The target was E3 ubiquitin-protein ligase DZIP3-like from Veneridae, possibly a single domain of it: MSAAFLNLTEEETRRCKLYHLVVDGGGAVLMYRFDRDIPTPRTYLNDTTVKLELYQLQTKNIISKAQYELLYPSTGAGVTSSKDYDMTLLVALHRTLLCAKKGDPIWHTGNKPAPTDFSVEAEIVRLRDFRNELMHSPKVGGLTEAQFETKWKEVSDVLSRFGSGMPGLQEKLEILKNDCLDKRFEKELLLKLEEWTAMDKAFGDEMMKTLQSNSLSGKNCDYQKRT

The starting design was a 92-residue minibinder: DDDEELIKLMMEAFEEIMEQRKNYSKMTPEEKEAFRKKQKRLKHIFKTAMRQFPPKYKKKFIEKFSKAKDDSDDDDNEDFAEIILDILEKNL

In silico complex, binder last:
């Protein structure tokens, strides 16, 4: 087949650049923050309580067995490095290990962080909201130049705050803006955004199960304390 | 087996906490606060994990957990063990 049918229009290219910024720009900043905020990640991840909590994510289908194996190789003596973690795994690690309020309503779709809230959870929620907005754009093929520049600045501002202190961040953002894109690469980016979306749903489903169990709505369940 | 691995990891985490708790009185205030946060985290994890336990393994856990409580040298360890045992009994 001719490679020409893989070309994006200019408007499609602008939207694809924003997918690229969220996925690869966001992934790079998540990786930087993970390594900065957990200076000895091998020691931290080998803590038995941490390992147990991450294993539970896998049993609840929040992360895959393959993602858990990246953290804890069955054939290896230690954990892999953060450079081997995909964006979805990095989001799960931040949400589980680094966020102060794991079940806070801030994680619910539609809730907006206060403009002055620059916590880990708030910046991840802003990136998630950009993901949702980009994936649910109008049916026309892409963005105008003005829409693109506005949205590029909005996402870049989030990445610059969250990645404050990351060496070469602005150079990386410029490289992402000028990268060569086609329909094949766009499909790869969308798959990564869809994986992240599916993980968010799995987190939400698990929260609902916990709330249902706590409300005593189970038929034969009586867990009144005996002591 | 996913269930057996979960139980193994739960027992390891519990045993680590009980071992670390033996040195609680020698901890600095900062170490005590970190240990308390770790205990709260483990309690939450056990509560959510017990919904996944097959009933057969719940009974095995309770038996081991009750034995560890009886062997405790310390009233502070008794309080933590009682809280965990209560969570396990509620999820039978």
């Amino acid at each position: 087949m001719s490679a020409a049918f893989l070309n994006l229009t200019e408007e499609e290219t602008r939207r694809c650049k924003l997918y690229h910024l969220v996925v690869d720009g966001g992934g790079a900043v998540l990786m930087y923050r993970f390594d900065r905020d957990i200076p000895t990640p091998r020691t931290y991840l080998n803590d038995t309580t941490v390992k147990l909590e991450l294993y539970q994510l896998q049993t609840k289908n929040i992360i895959s067995k393959a993602q858990y194996e990246l953290l804890y190789p069955s054939t290896g003596a230690g954990v892999t490095s953060s450079k081997d973690y995909d964006m979805t795994l990095l989001v799960a690690l931040h949400r589980t290990l680094l966020c102060a309020k794991k079940g806070d309503p801030i994680w619910h779709t539609g809730n907006k962080p206060a403009p002055t809230d620059f916590s880990v959870e708030a910046e991840i929620v802003r990136l998630r909201d950009f993901r949702n907005e980009l994936m649910h754009s109008p049916k026309v093929g892409g963005l105008t130049e003005a829409q693109f520049e506005t949205k590029w600045k909005e996402v870049s501002d989030v990445l610059s705050r969250f990645g404050s202190g990351m060496p070469g961040l602005q150079e990386k953002l410029e490289i992402l803006k000028n990268d060569c894109l086609d329909k094949r690469f766009e499909k790869e980016l969308l798959l990564k955004l869809e994986e992240w979306t599916a993980m968010d749903k799995a987190f939400g489903d698990e929260m609902m199960k916990t709330l249902q169990s706590n409300s005593l709505s189970g038929k034969n369940c009586d867990y009144q304390k005996r002591t | 087996d996913d269930d057996e691995e979960l139980i193994k990891l739960m027992m390891e985490a519990f045993e680590e906490i009980m071992e670390q708790r033996k040195n609680y009185s020698k901890m600095t205030p900062e170490e005590k606060e970190a240990f308390r946060k770790k205990q709260k985290r483990l309690k939450h994890i056990f509560k959510t994990a017990m919904r996944q336990f097959p009933p057969k393994y719940k009974k095995k856990f309770i038996e081991k957990f009750s034995k560890a409580k009886d062997d405790s040298d310390d009233d502070d360890n008794e309080d933590f063990a009682e809280i965990i045992l209560d969570i396990l009994e509620k999820n039978l």

The site was largely helical, centered on target residues Asp47 to Lys60. The binder's first helix lay against the target's Thr48, Lys51, Leu52 and Tyr55, while its second ran past Asp47, Thr49, Leu52, Glu53, Gln56 and Lys60. All structures and outcomes here were computed, and none was measured.

## Variant 1: positions 49 and 52

Valine in place of the binder's Ala49, with tyrosine in place of Gln52, was strongly disfavored by the calculation. Ala49 had grazed the target's Gln56, and Gln52 had rested against Lys60. The variant could not be placed reliably; extra bulk on the second helix may have been responsible, but neither substitution was isolated.

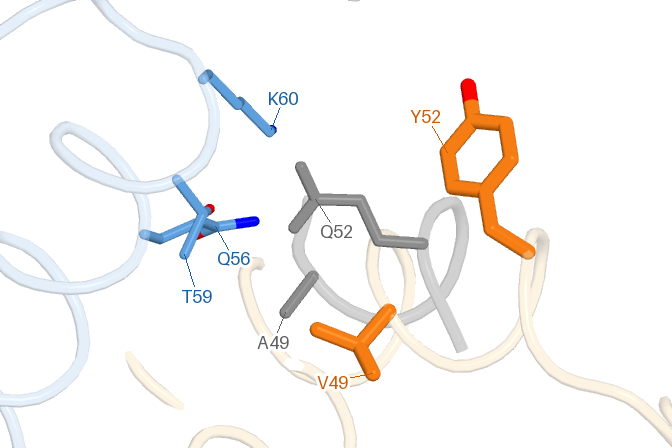
Tyrosine for Gln52 and valine for Ala49 near target Gln56, Thr59 and Lys60, with old side chains gray, new ones orange and target residues blue. These views use one predicted model apiece and draw its polar contacts as dashes; a bond that most other predictions lack is treated as absent in the text.

## Variant 2: position 48

Serine in place of the binder's Thr48 raised computed binding, and this became the running best. Threonine had hydrogen-bonded to the target's Gln56, whereas serine bonded to Lys60. Without the methyl group, the hydroxyl was perhaps freer to find a partner.

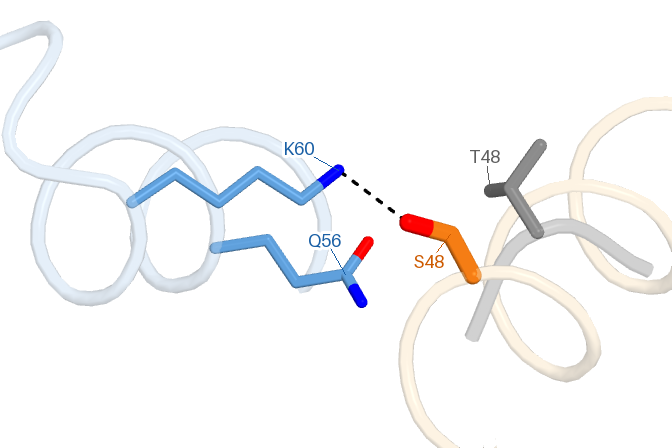
Serine for Thr48, with target Gln56 and Lys60.

## Variant 3: positions 10 and 12

Asparagine in place of the binder's Met10, with serine in place of Glu12, gave a poorer predicted binder. Asparagine still met the target's Leu52, but a polar amide probably suited that greasy side chain less well. Serine lost Glu12's light touch on target Thr48. Elsewhere, binder Phe46 left Leu52 and binder Glu16 lost its hydrogen bond to the Thr48 backbone, although binder Arg51 gained a salt bridge to target Glu206. Either substitution could have caused the drop.

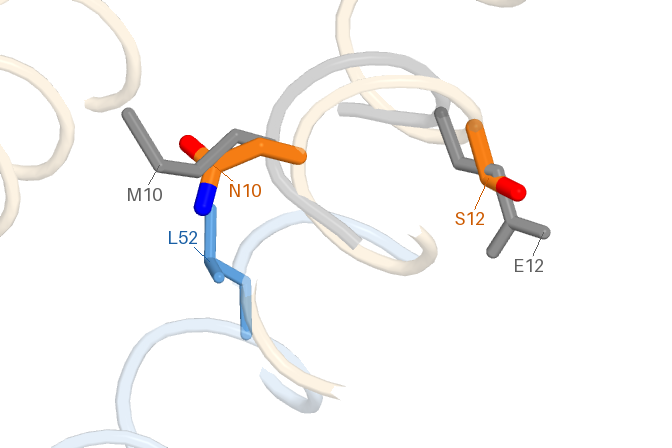
Asparagine for Met10 and serine for Glu12, with target Leu52.

## Variant 4: position 38

Glutamate in place of the binder's Lys38 was predicted to be severely damaging. The lysine, on the second helix, had formed a salt bridge with the target's Asp47 and leaned on Thr49. No dependable binding arrangement emerged, plausibly because the charge reversal turned attraction into repulsion.

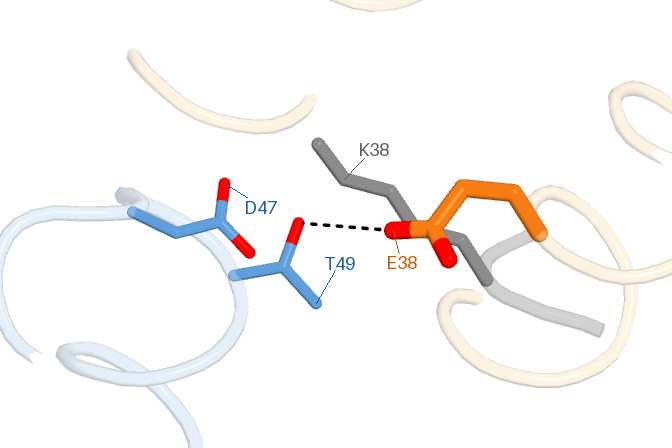
Glutamate for Lys38, with target Asp47 and Thr49.

## Variant 5: position 45

With leucine in place of the binder's Ile45, computed binding went up sharply, giving a new running best that retained Ser48. Both side chains nestled against the target's Leu52, Glu53 and Gln56, with a backbone hydrogen bond to Gln56. Binder Ser48 now also bonded to Gln56, and binder Arg51 paired with target Glu206. Leucine branches farther from the backbone and favors helices, so it may have seated the second helix better.

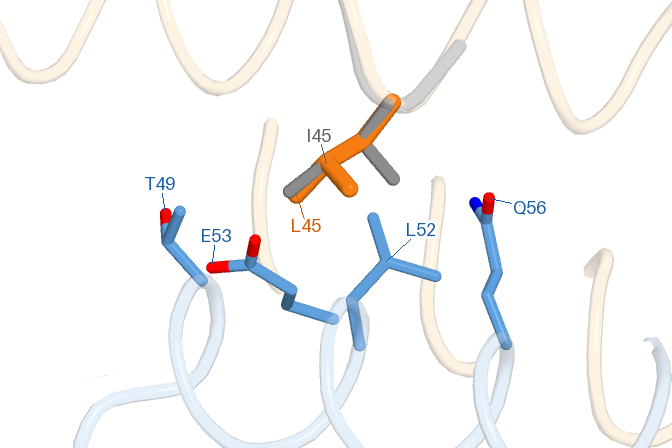
Leucine for Ile45, with target Thr49, Leu52, Glu53 and Gln56.

## Variant 6: position 5

Leucine in place of the binder's Glu5 was expected to make a weaker binder. Either residue lay against the target's Tyr55, so the added hydrophobicity found no new partner. Farther along the first helix, Glu16 lost its hydrogen bond to the backbone of target Thr48, which may have contributed.

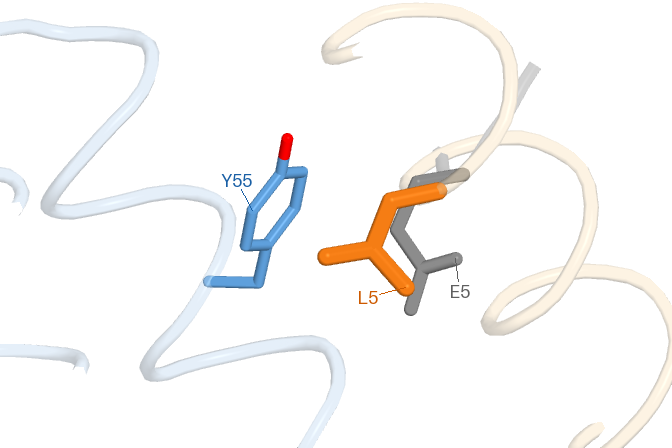
Leucine for Glu5, with target Tyr55.

## Variant 7: position 41

The calculation heavily disfavored phenylalanine in place of the binder's Arg41. Arginine had contacted the target's Thr49 and Val50 and formed a salt bridge with Glu53, though close to the like-charged Lys102. The ring settled against Thr49 and Leu52, and the binder shifted: its Leu45 lost the Glu53 contact and the backbone bond to Gln56, and its Phe46 left Leu52. A bulky group unable to pair with Glu53 seemed to unseat the helix.

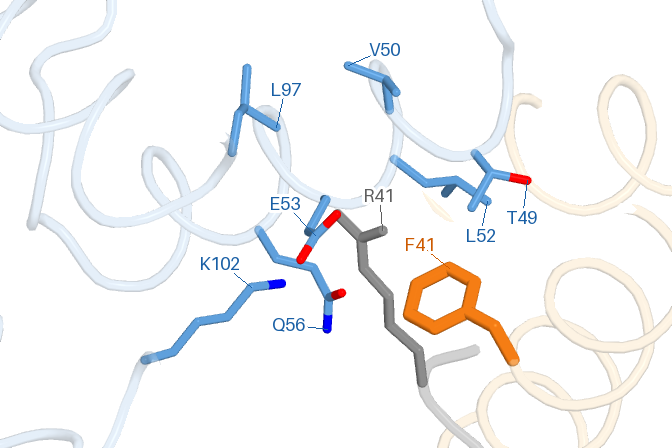
Phenylalanine for Arg41, with target Thr49, Val50, Leu52, Glu53, Gln56, Leu97 and Lys102.

## Variant 8: positions 6 and 41

Glutamine in place of the binder's Leu6, with asparagine in place of Arg41, was predicted to be advantageous, and both entered the running best. Glutamine kept leucine's contact with the target's Tyr55 and turned a simple contact with Gln56 into a hydrogen bond. Asparagine gave up Thr49 and Val50 but hydrogen-bonded to Glu53, without putting a positive charge near Lys102. Either or both could have supplied the gain.

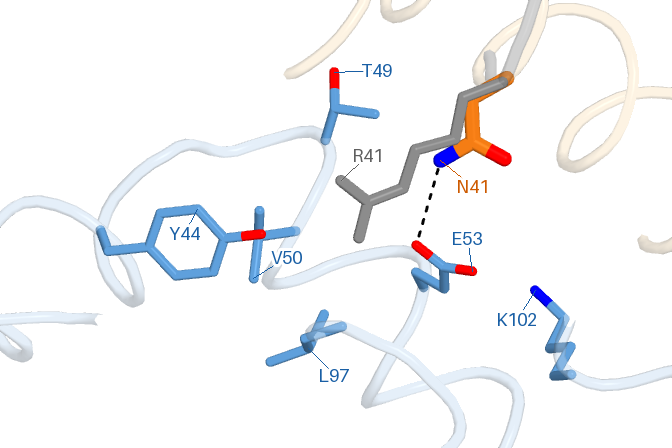
Asparagine for Arg41, with target Tyr44, Thr49, Val50, Glu53, Leu97 and Lys102.

## Variant 9: position 42

Histidine in place of the binder's Leu42 made a much poorer predicted binder. Leucine had only brushed the target's Thr49 and Leu52, and histidine brushed Thr49 alone. So small a contact change hardly explained the loss; the leucine may have helped support the binder's own helices.

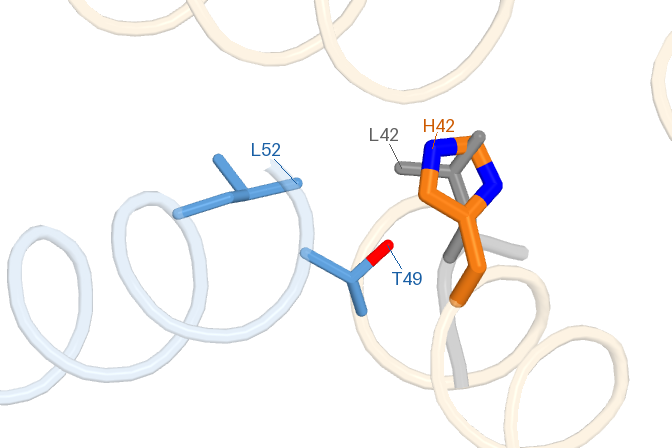
Histidine for Leu42, with target Thr49 and Leu52.

## Variant 10: positions 2 and 13

Computed binding fell steeply with valine in place of the binder's Asp2 and histidine in place of Ala13. Asp2, in the opening loop, had made a backbone hydrogen bond with the target's Tyr55, and Ala13 had sat against target Thr48. The variant's placement was too uncertain to read. Crowding by histidine was plausible, though valine may have shared the blame.

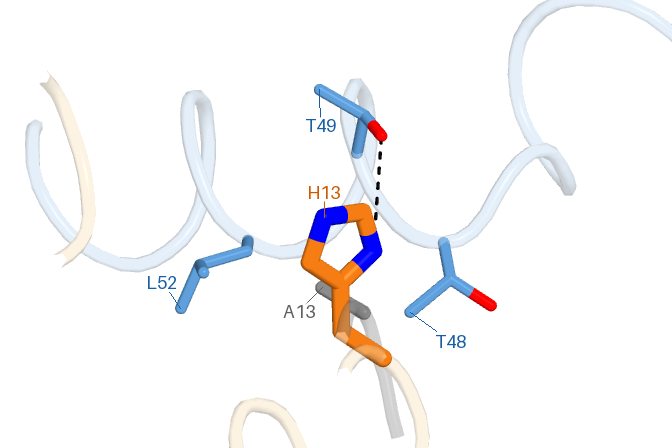
Histidine for Ala13, with target Thr48, Thr49 and Leu52.

## Variant 11: positions 12 and 51

Phenylalanine in place of the binder's Glu12, with isoleucine in place of Arg51, was expected to give a far weaker binder. The ring, like the glutamate, only skimmed target Thr48. Arg51 by now just grazed the target's Thr210 and Ser213, and isoleucine made no lasting contact. Binder Asp2 and Gln6 gained contacts with Tyr55 and Gln56, respectively, but binder Gln52 lost a hydrogen bond to target Thr59. That loss may have mattered, though it could not be assigned to either substitution.

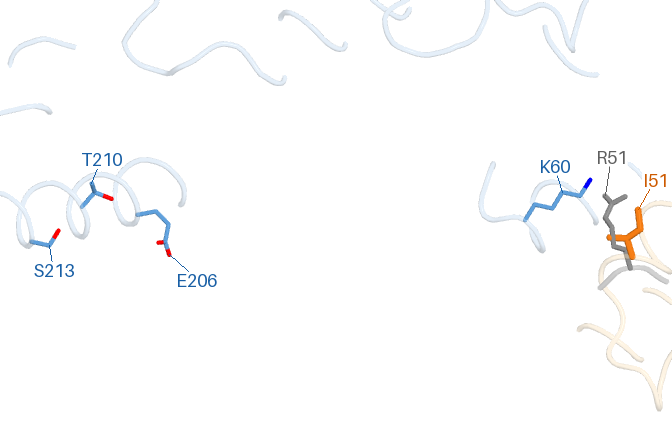
Isoleucine for Arg51, with target Lys60, Glu206, Thr210 and Ser213.

## Variant 12: position 41

Lysine in place of the binder's Asn41 was predicted to be tolerated, with essentially no change, so asparagine stayed. Lysine replaced the hydrogen bond to the target's Glu53 with a salt bridge and lay along Thr49, while binder Asp2 gained a salt bridge to target Lys65. Apparently a neutral donor served Glu53 about as well as a charged one.

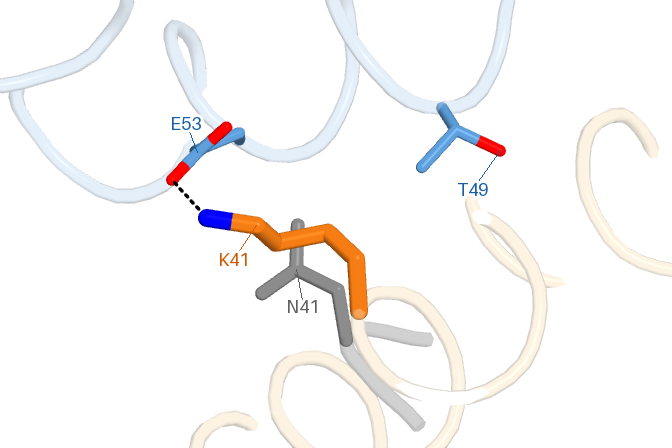
Lysine for Asn41, with target Thr49 and Glu53.

## Variant 13: position 52

Arginine in place of the binder's Gln52 was strongly disfavored by the calculation. Glutamine's hydrogen bond to the target's Thr59 gave way to a glancing contact. The longer side chain probably fitted poorly, and its charge may have been unwelcome near target Lys60.

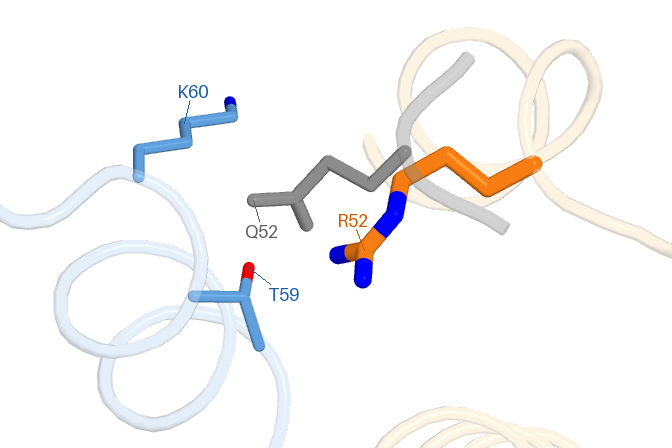
Arginine for Gln52, with target Thr59 and Lys60.

## Variant 14: position 1

Tyrosine in place of the binder's Asp1 lowered computed binding. Neither residue held a steady contact with the target, but neighboring Asp2 lost its backbone hydrogen bond to target Tyr55, suggesting an indirect effect through the loop.

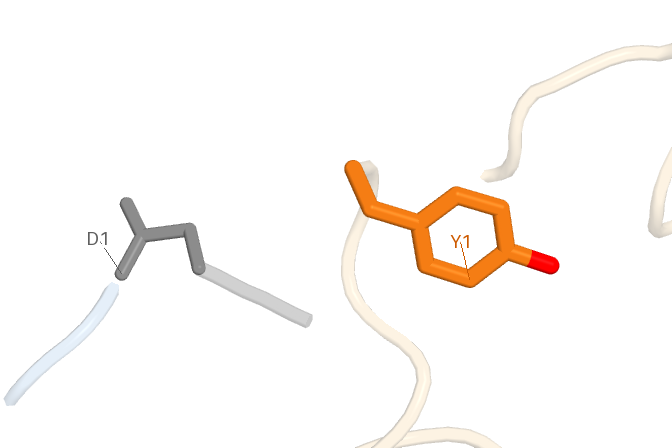
Tyrosine for Asp1, with the old binder laid onto the new pose and no target residue close enough to draw.

## Variant 15: position 17

Arginine in place of the binder's Ile17 was predicted to be highly damaging. Isoleucine, on the first helix, had lightly touched the target's Thr49. Arginine hydrogen-bonded to it and formed a salt bridge with Asp47, yet binder Gln52 lost its bond to target Thr59. The new contacts did not explain the outcome; perhaps isoleucine had helped hold the binder in shape.

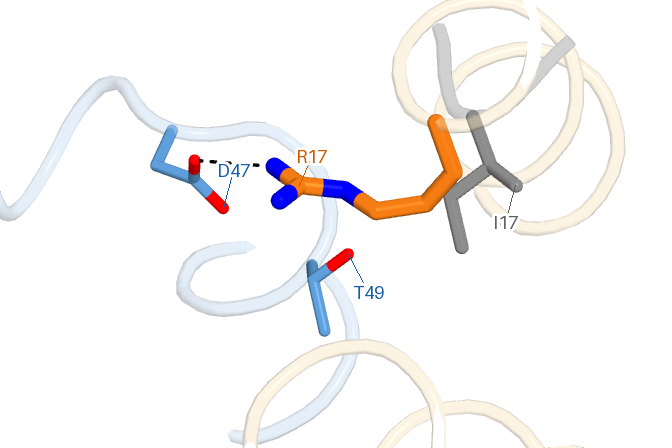
Arginine for Ile17, with target Asp47 and Thr49.

## The overall best

Variant 8 finished best, carrying Gln6, Asn41, Leu45 and Ser48. It was a far better predicted binder than the start, with a confidently modelled interface.

Its sequence was: DDDEEQIKLMMEAFEEIMEQRKNYSKMTPEEKEAFRKKQKNLKHLFKSAMRQFPPKYKKKFIEKFSKAKDDSDDDDNEDFAEIILDILEKNL

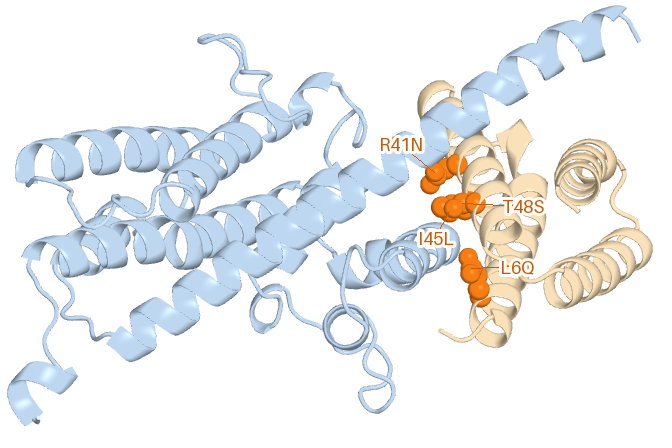
The final complex, with the target pale blue, the binder pale orange and side chains that differ from the start as orange spheres.

## What this target wanted

The predictions favored a hydrophobic center around the target's Leu52, supplied by binder Leu9, Met10, Leu45 and Phe46, with leucine much preferred to isoleucine at 45. Around it they favored matched polar partners on the binder: Lys38 for Asp47, asparagine or lysine at 41 for Glu53, Ser48 for Gln56 and Lys60, and Gln52 for Thr59. Binder Asp2, Glu5, Gln6 and Leu9 covered the target's Tyr55, while Ala13 and Glu16 met its Thr48.

The calculations argued against a negative charge at binder position 38, phenylalanine at 41, arginine at 52, leucine at 5 and tyrosine at 1. Bulk at 13 or 49 was suspect, though tested only in pairs. They also favored keeping Ile17 and Leu42 despite their slight target contacts, and an added salt bridge was no guarantee of better predicted binding.